# Exploring a minibinder for a Fervidicoccus ParB/Sulfiredoxin domain-containing protein

Target sequence: MIPADKLINRTALAKREELLPHEKTDELTVEIVAKMMLKERVVRVPVLVEYKYGVILDGHHRVEALKRFGIELVPVYIVDYNPEDIAVFSRRKDLVVSKDEVIRRATAKDLFPHKSTRHVLRGGGIPCSIIYLEEHNEGKAPLPLVSFRKRAS

Starting binder, 94 residues: NRLEEFLKLLRLFEKKFDRGDSFDLDDSDDSFLFESFIRSFEKLTGSSSGGFDIDSFLSLASDASLSSPEAEELVEELEELYIRFNRRFRRRRQ

Predicted complex (target, then binder):
Amino acid sequence: MIPADKLINRTALAKREELLPHEKTDELTVEIVAKMMLKERVVRVPVLVEYKYGVILDGHHRVEALKRFGIELVPVYIVDYNPEDIAVFSRRKDLVVSKDEVIRRATAKDLFPHKSTRHVLRGGGIPCSIIYLEEHNEGKAPLPLVSFRKRAS
Amino acid sequence: NRLEEFLKLLRLFEKKFDRGDSFDLDDSDDSFLFESFIRSFEKLTGSSSGGFDIDSFLSLASDASLSSPEAEELVEELEELYIRFNRRFRRRRQ
């Protein structure tokens, strides 16, 4: 496993159990995402994750869909959650969000309602790739397996 | 049956729209859902060049019993999203 601070701005595979959501999911949306993923058997856009704690910044419904399939490894794109590389906005008129609040809610398991935040990469978005759900050897180079920092202290 | 699977998908999108949800192509889940929907539509109709055939779509929506004013609004929203999707994801590769 490779430490996440060595994989900033890279696509990797993360154990689903190491990822921390910051938002609740919407059941109808998870149902649709799951049906489409099962039909296509791919993850086209990696889940966006910050490197320190493995907090999911974008892709909560795809992670929940993978959980329903019992798939342990999640394709992730790892970023440094600094002001220059990524911005966060509220999707709700009466909700103020900040990067500190996103991290606090994720680590305290005090999740925002679904569709509360919107994260935008300043460098033009997440690199698109086609990653098959259960197979890493269909002619594609394997992705590195990432590990995240423990939060025990 | 590809037609039946498409109509089930269309009904799920209608339910999402009827709740007041909108599609935001800057949201990666919404972008994924819309891309997957368009692939299913193009596969069903044989359209591979990115042209949205409104008559074919209306015929399919009628088969799904989506004839209400809300269904017409859904069709308009999907057409607008299709145009924006092609501009953002297919034209930028030129």
């Amino acid at each position: 496993m490779i430490p996440a601070d060595k994989l900033i701005n890279r696509t990797a595979l993360a154990k689903r159990e190491e990822l921390l959501p910051h938002e609740k999911t919407d059941e109808l949306t998870v149902e649709i995402v799951a049906k489409m993923m099962l039909k296509e058997r791919v993850v086209r856009v990696p889940v966006l994750v910050e490197y320190k704690y493995g907090v999911i910044l974008d892709g909560h419904h795809r992670v929940e869909a993978l959980k329903r399939f019992g798939i342990e490894l999640v394709p992730v794109y790892i970023v440094d959650y600094n002001p220059e590389d990524i911005a966060v906005f509220s999707r709700r008129k009466d909700l103020v969000v900040s990067k500190d609040e996103v991290i606090r809610r994720a680590t305290a398991k005090d999740l925002f309602p679904h569709k509360s935040t919107r994260h935008v990469l300043r460098g033009g978005g997440i690199p698109c790739s086609i990653i098959y759900l259960e197979e890493h050897n269909e002619g594609k180079a394997p992705l590195p397996l990432v590990s995240f920092r423990k939060r025990a202290s | 049956n590809r037609l039946e699977e498409f109509l089930k998908l269309l009904r799920l999108f209608e339910k999402k729209f009827d709740r007041g949800d909108s599609f935001d192509l800057d949201d990666s889940d919404d972008s994924f859902l819309f891309e997957s929907f368009i692939r299913s539509f193009e596969k069903l109709t044989g359209s591979s060049s990115g042209g949205f055939d409104i008559d074919s779509f209306l015929s399919l929506a009628s088969d799904a019993s989506l004839s209400s004013p809300e269904a017409e609004e859904l069709v308009e929203e999907l057409e607008e999203l299709y145009i924006r999707f092609n501009r953002r994801f297919r034209r930028r590769r030129q």

The site on this Fervidicoccus protein includes a helix bearing nonpolar Leu28, Ile32, Val33, Met36 and Met37 alongside charged Lys35, Lys39 and Glu40. Nearby, the target offers Asp26, Asp58, His61 and the basic Arg44, Arg62, Arg91, Lys115 and Arg118. The binder meets them with its first two helices and the connecting loop.

Structures and binding effects here are a prediction model's presumably sensible guesses, not measurements. Each round modifies the reference, meaning the best design so far, and is compared with it.

## Round 1

Binder Leu12, in the first helix, rests against target Ile32 and Lys35. What happens with arginine in place of Leu12?

The model finds binding far less likely, so the starting design remains the reference. No reliable pose emerges, but a charged group is probably a poor substitute for leucine beside nonpolar target Ile32.

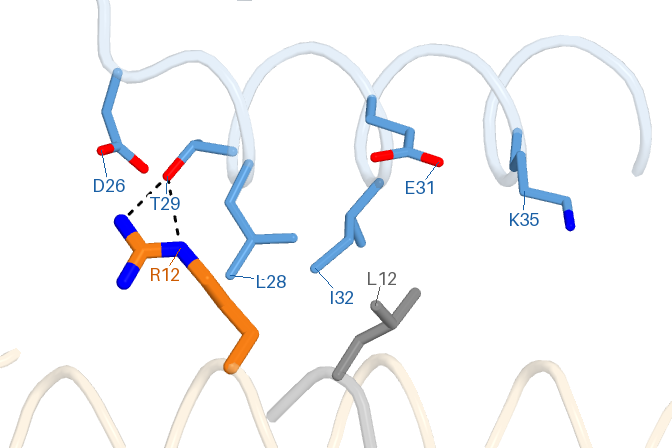
Arginine in place of binder Leu12 near target Ile32 and Lys35, with the old side chain gray, the new one orange and target residues blue. The close-ups each come from a single predicted structure, whose polar contacts are dashed; only those that persist from model to model count as bonds in the text.

## Round 2

Binder Arg19 forms a salt bridge with target Asp26 and touches target Leu28. In the binder's second helix, Glu35 grazes target Arg44 and Arg39 lies against it. What follows from valine in place of Arg19, arginine in place of Glu35 and aspartate in place of Arg39?

Binding becomes much less likely, by the model, and all three are discarded. The complex cannot be placed with confidence. Losing the salt bridge may matter, though the replacements cannot be judged separately.

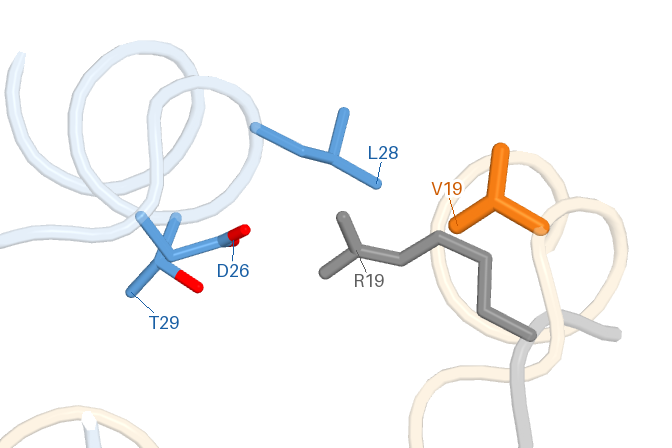
Valine in place of binder Arg19, with target Asp26, Leu28 and Thr29.

## Round 3

Binder Leu33, in the second helix, contacts target Ile32 and Val33. How does valine in place of Leu33 fare?

This design is more likely to bind, by the model, and becomes the reference. Valine keeps both partners, while binder Lys16 loses its hydrogen bond to target Thr29. The shorter side chain may fit more comfortably, but the contacts alone do not explain the gain.

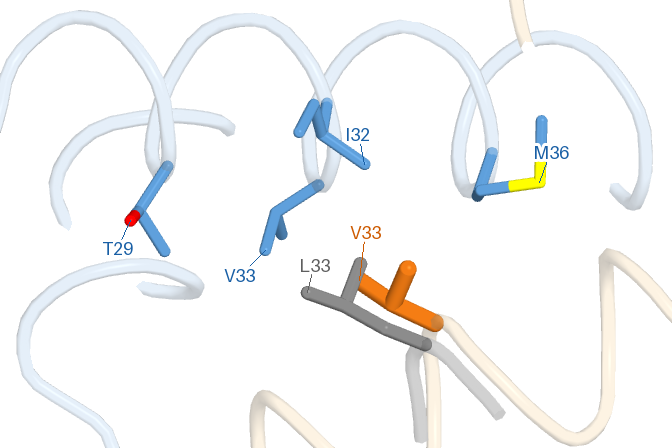
Valine in place of binder Leu33, with target Ile32, Val33 and Met36.

## Round 4

Binder Phe32 covers target Val33, Met36 and Met37, while binder Arg39 now pairs with target Glu40, near target Arg44. What about isoleucine in place of Phe32 and glutamine in place of Arg39?

The model makes this variant less likely to bind, and the reference stands. Isoleucine touches target Arg62 instead of the nonpolar patch, and glutamine hardly reaches target Glu40. Either loss could outweigh the contacts gained by binder Lys16 and Ser22.

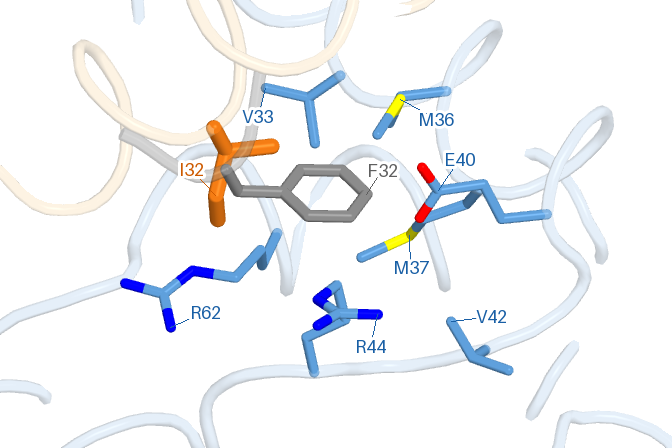
Isoleucine in place of binder Phe32, with target Val33, Met36, Met37 and Arg62.

## Round 5

Binder Ser28 hydrogen-bonds to target Asp58 and Arg62, and binder Arg19 and Arg39 pair with target Asp26 and Glu40, respectively. What comes of alanine in place of both Arg19 and Ser28, with glutamate in place of Arg39?

Predicted binding is far less likely, so nothing is kept. The pose is uncertain. Alanine's side chain cannot make polar contacts and glutamate could repel target Glu40, so several losses may add up.

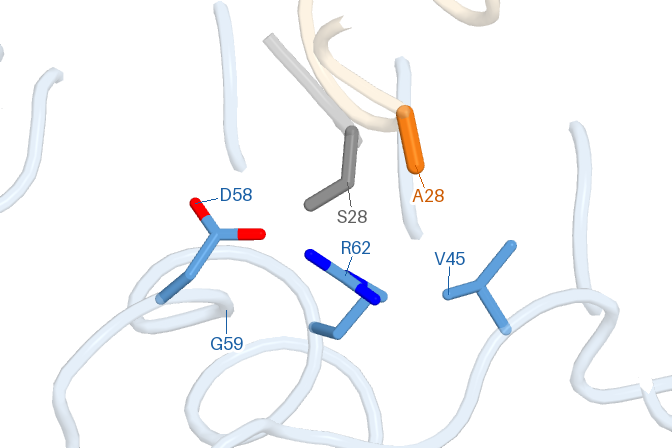
Alanine in place of binder Ser28, with target Asp58 and Arg62.

## Round 6

Asp27, in the binder's loop, pairs with target Arg91 but lies near acidic target Asp58. Binder Arg19 still pairs with target Asp26. How do aspartate in place of Arg19 and proline in place of Asp27 perform?

By the model, the design is far less likely to bind, and it is set aside. No dependable arrangement appears. Both salt bridges are presumably lost, and proline may also distort the loop.

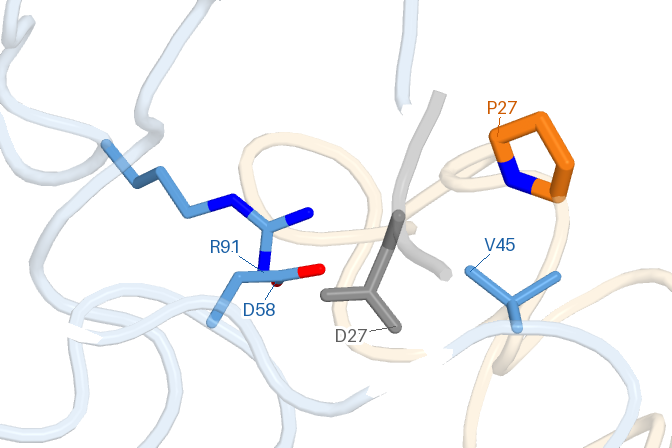
Proline in place of binder Asp27, laid onto the earlier design's pose, with target Asp58 and Arg91.

## Round 7

Binder Asp29 hydrogen-bonds to target His61 and pairs with target Arg62, while binder Ser40 only brushes target Lys39. What is the effect of tyrosine in place of Asp29 and asparagine in place of Ser40?

The modelled chance of binding falls sharply, leaving the reference unchanged. Without a trustworthy pose, the cause is open, but exchanging a small, paired acid for a bulky neutral ring is a plausible contributor.

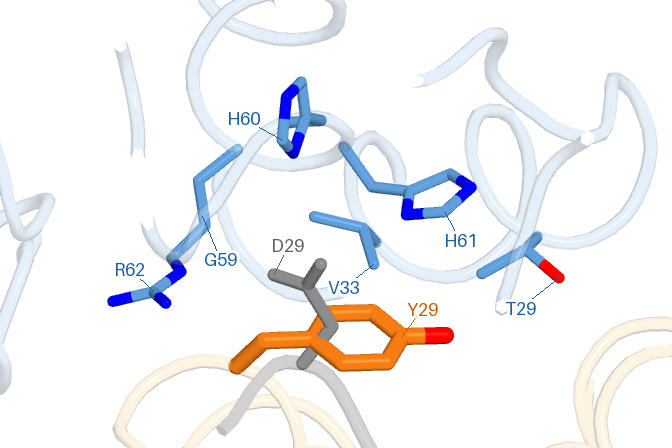
Tyrosine in place of binder Asp29, overlaid on the earlier design's pose, with target His61 and Arg62.

## Round 8

Binder Ser40, in the second helix, still makes little contact with target Lys39. What does aspartate in place of Ser40 do?

It makes binding more likely, by the model, and is carried forward. Aspartate forms a salt bridge with that lysine, which probably explains the gain. Meanwhile, target Val33 exchanges its contact with binder Phe32 for one with binder Asp29.

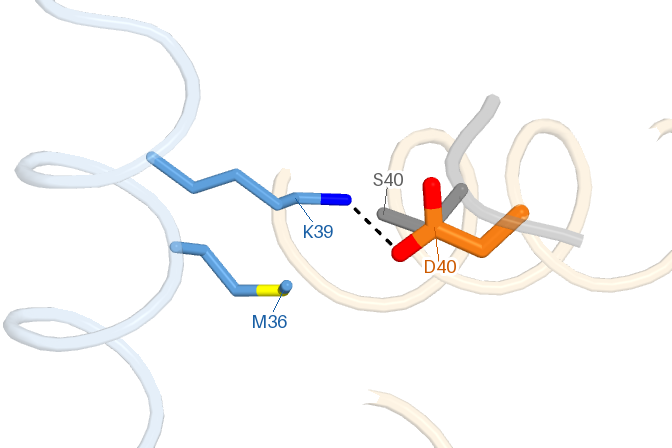
Aspartate in place of binder Ser40, with target Met36 and Lys39.

## Round 9

Binder Asp29 now touches target Val33 as well as His61 and Arg62. How does glutamate in place of Asp29 compare?

The variant is predicted to be less likely to bind, so aspartate stays. Glutamate keeps the salt bridge and adds hydrogen bonds to the target backbone at His60, His61 and Arg62, but leaves target Val33. These contacts do not readily explain the decline, though the longer side chain may be harder to accommodate.

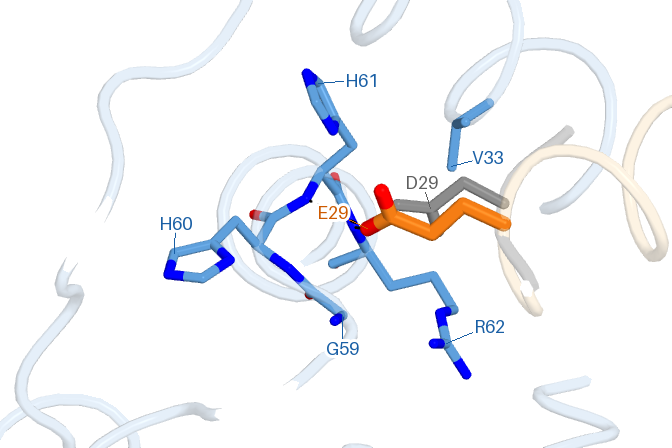
Glutamate in place of binder Asp29, with target Gly59, His60, His61 and Arg62.

## Round 10

Binder Lys15 leans on target Leu28, whereas binder Glu14 beside it and Glu77 in the fourth helix have no lasting target contact. What results from leucine in place of Glu14, glutamine in place of Lys15 and asparagine in place of Glu77?

Together they raise the predicted likelihood of binding and enter the reference. Glutamine still touches target Leu28, and the other two remain without steady contacts. Binder Asp40 settles against target Lys39, while binder Asp26 loses its salt bridge to target Arg118. No clear explanation follows from these changes.

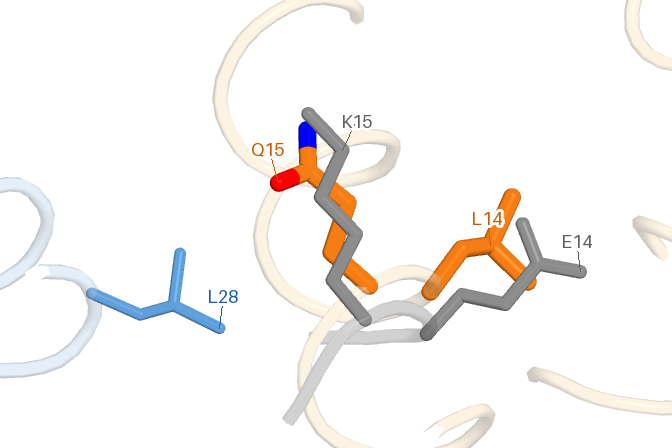
Glutamine in place of binder Lys15 and leucine in place of binder Glu14, with target Leu28.

## Round 11

Binder Leu9 touches target Lys35 and Met36, binder Lys16 sits near like-charged target Lys115, and binder Arg19 pairs with target Asp26. What about methionine in place of both Leu9 and Lys16, with glutamate in place of Arg19?

The model judges binding far less likely, and none is retained. Binder Met9 keeps only target Met36, binder Met16 reaches target Ile32, and binder Glu19 merely skims target Leu28. Binder Glu5, Leu12 and Phe13 also lose contacts. The charge reversal near target Asp26 may help unsettle this helix, although its effect is not isolated.

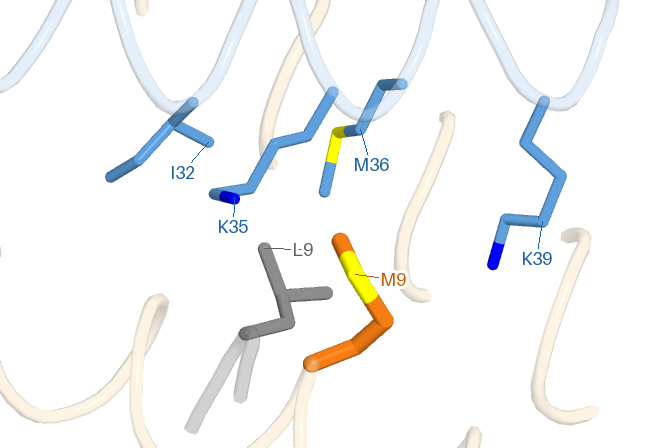
Methionine in place of binder Leu9, with target Lys35 and Met36.

## Round 12

Binder Glu5 forms a salt bridge with target Lys35, and binder Leu9 lies against target Lys35 and Met36. What happens with phenylalanine in place of Glu5 and isoleucine in place of Leu9?

The design is more likely to bind, by the model, and both carry forward. Phenylalanine spreads across target Lys35, Met36 and Lys39, isoleucine keeps leucine's partners, and binder Ser36 gains a hydrogen bond to target Lys39. Covering methionine and the lysines' hydrocarbon stems may be worth more than the salt bridge, but the credit belongs to the pair.

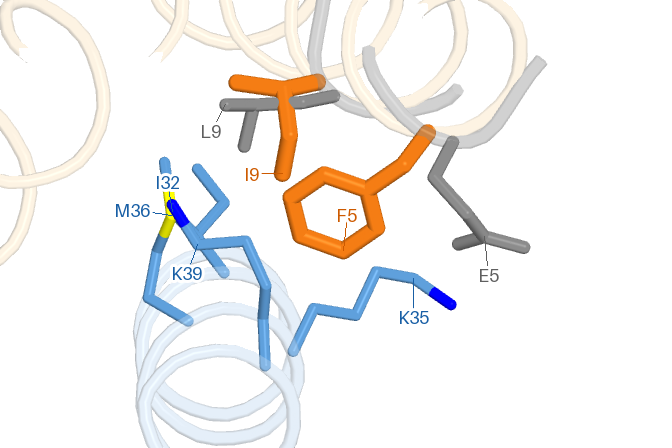
Phenylalanine in place of binder Glu5 and isoleucine in place of binder Leu9, with target Lys35, Met36 and Lys39.

## Round 13

Binder Ser28 hydrogen-bonds to target Asp58 and Arg62, and binder Glu35 just reaches target Arg44. How do asparagine in place of Ser28 and alanine in place of Glu35 fare?

Binding is more likely in the model, making this the reference. Asparagine keeps only the bond to target Asp58, and alanine has no stable partner. Binder Phe32 leaves target Arg44, and binder Asp27 is no longer close to target Asp58. Less repulsion between those acids may help, though neither replacement is tested alone.

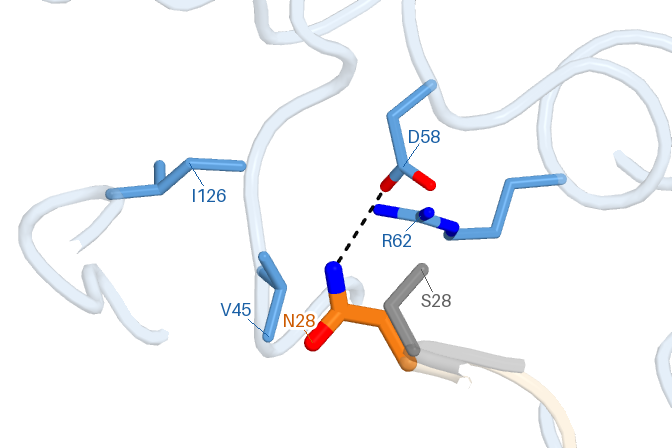
Asparagine in place of binder Ser28, with target Asp58 and Arg62.

## Round 14

Binder Asp26 makes a backbone hydrogen bond to target Arg118, while binder Asp27 and Asp40 pair with target Arg91 and Lys39, respectively. What follows from glutamate in place of Asp26, valine in place of Asp27 and asparagine in place of Asp40?

The model considers this binder much less likely to bind, so the reference holds. It finds no convincing placement. Removing acids that face basic target residues is a likely cause.

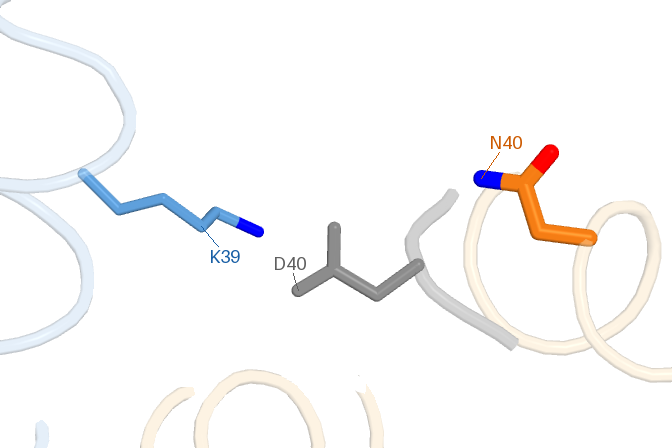
Asparagine in place of binder Asp40, laid onto the earlier design's pose, with target Lys39.

## Round 15

Binder Arg19, in the first helix, still engages target Asp26 and Leu28. What does tyrosine in place of Arg19 do by itself?

Binding becomes far less likely, by the model, and arginine stays. Tyrosine touches target Leu28 but makes no salt bridge. Binder Leu12, Val33 and Ser36 lose contacts, although binder Lys16 regains its bond to target Thr29. The charge pair appears important, consistent with the steep decline of every variant lacking this arginine.

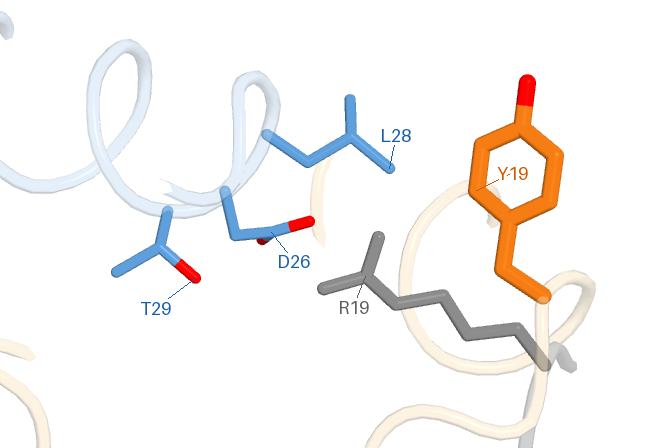
Tyrosine in place of binder Arg19, with target Asp26 and Leu28.

## Round 16

Binder Ser36 nestles against target Met36 and Glu40 and hydrogen-bonds to target Lys39 and Glu40. What is the result of glutamine in place of Ser36?

The predicted chance of binding drops, and serine is kept. Glutamine preserves the packing but loses the hydrogen bonds. Target Glu40 also loses its salt bridge with binder Arg39 and ends up near acidic binder Asp40. The longer side chain probably disturbs a closely fitted polar network.

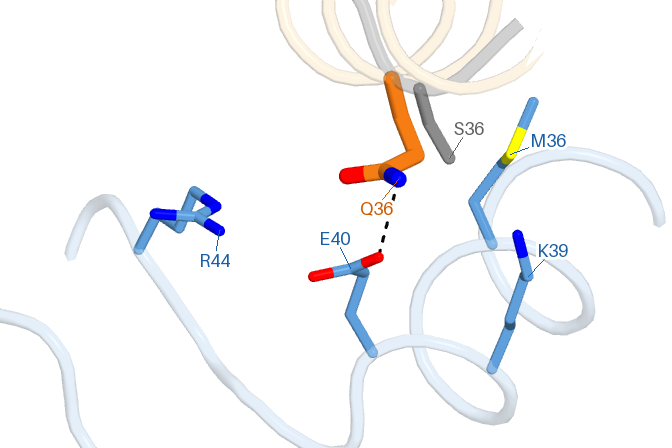
Glutamine in place of binder Ser36, with target Met36, Lys39 and Glu40.

## What this target wants

The best design comes from round 13 and is far more likely to bind than the start, by the model. Its replacements are Phe5, Ile9, Leu14, Gln15, Asn28, Val33, Ala35, Asp40 and Asn77.

Final sequence: NRLEFFLKILRLFLQKFDRGDSFDLDDNDDSFVFASFIRDFEKLTGSSSGGFDIDSFLSLASDASLSSPEAEELVENLEELYIRFNRRFRRRRQ

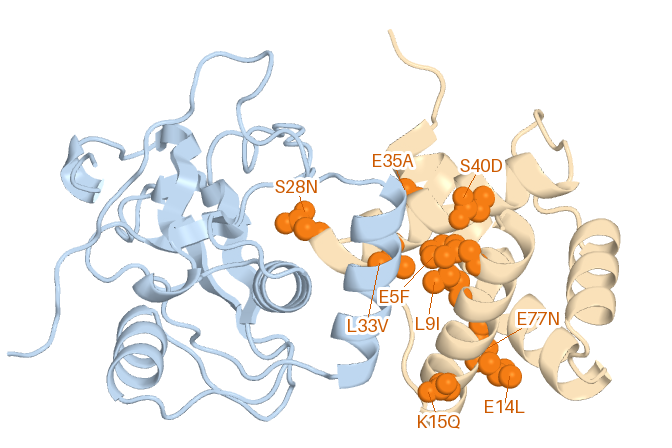
The whole final complex, with the target pale blue, the binder pale orange and side chains that differ from the start as orange spheres.

The predictions favor nonpolar cover for the target helix around Ile32 and Met36, supplied by binder Phe5, Ile9, Leu12, Phe13, Phe32 and Val33. At binder position 33, valine is preferred to the larger leucine.

Around that core, they favor complementary charges. Single replacements support binder Arg19 opposite target Asp26, binder Asp40 opposite target Lys39, and the short binder Asp29 beside target Arg62. Binder Asp24, Asp27 and Asp30 meet the basic patch of target Arg91, Lys115 and Arg118, though their individual worth is untested. Compact polar residues complete the interface, with binder Asn28 at target Asp58 and binder Ser36 at target Lys39 and Glu40.

On the binder, the predictions argue against replacing Arg19, putting arginine at position 12, or lengthening Asp29 or Ser36. Variants that give up Asp27, Phe32 or Arg39 also fare worse, but only combined replacements support that caution.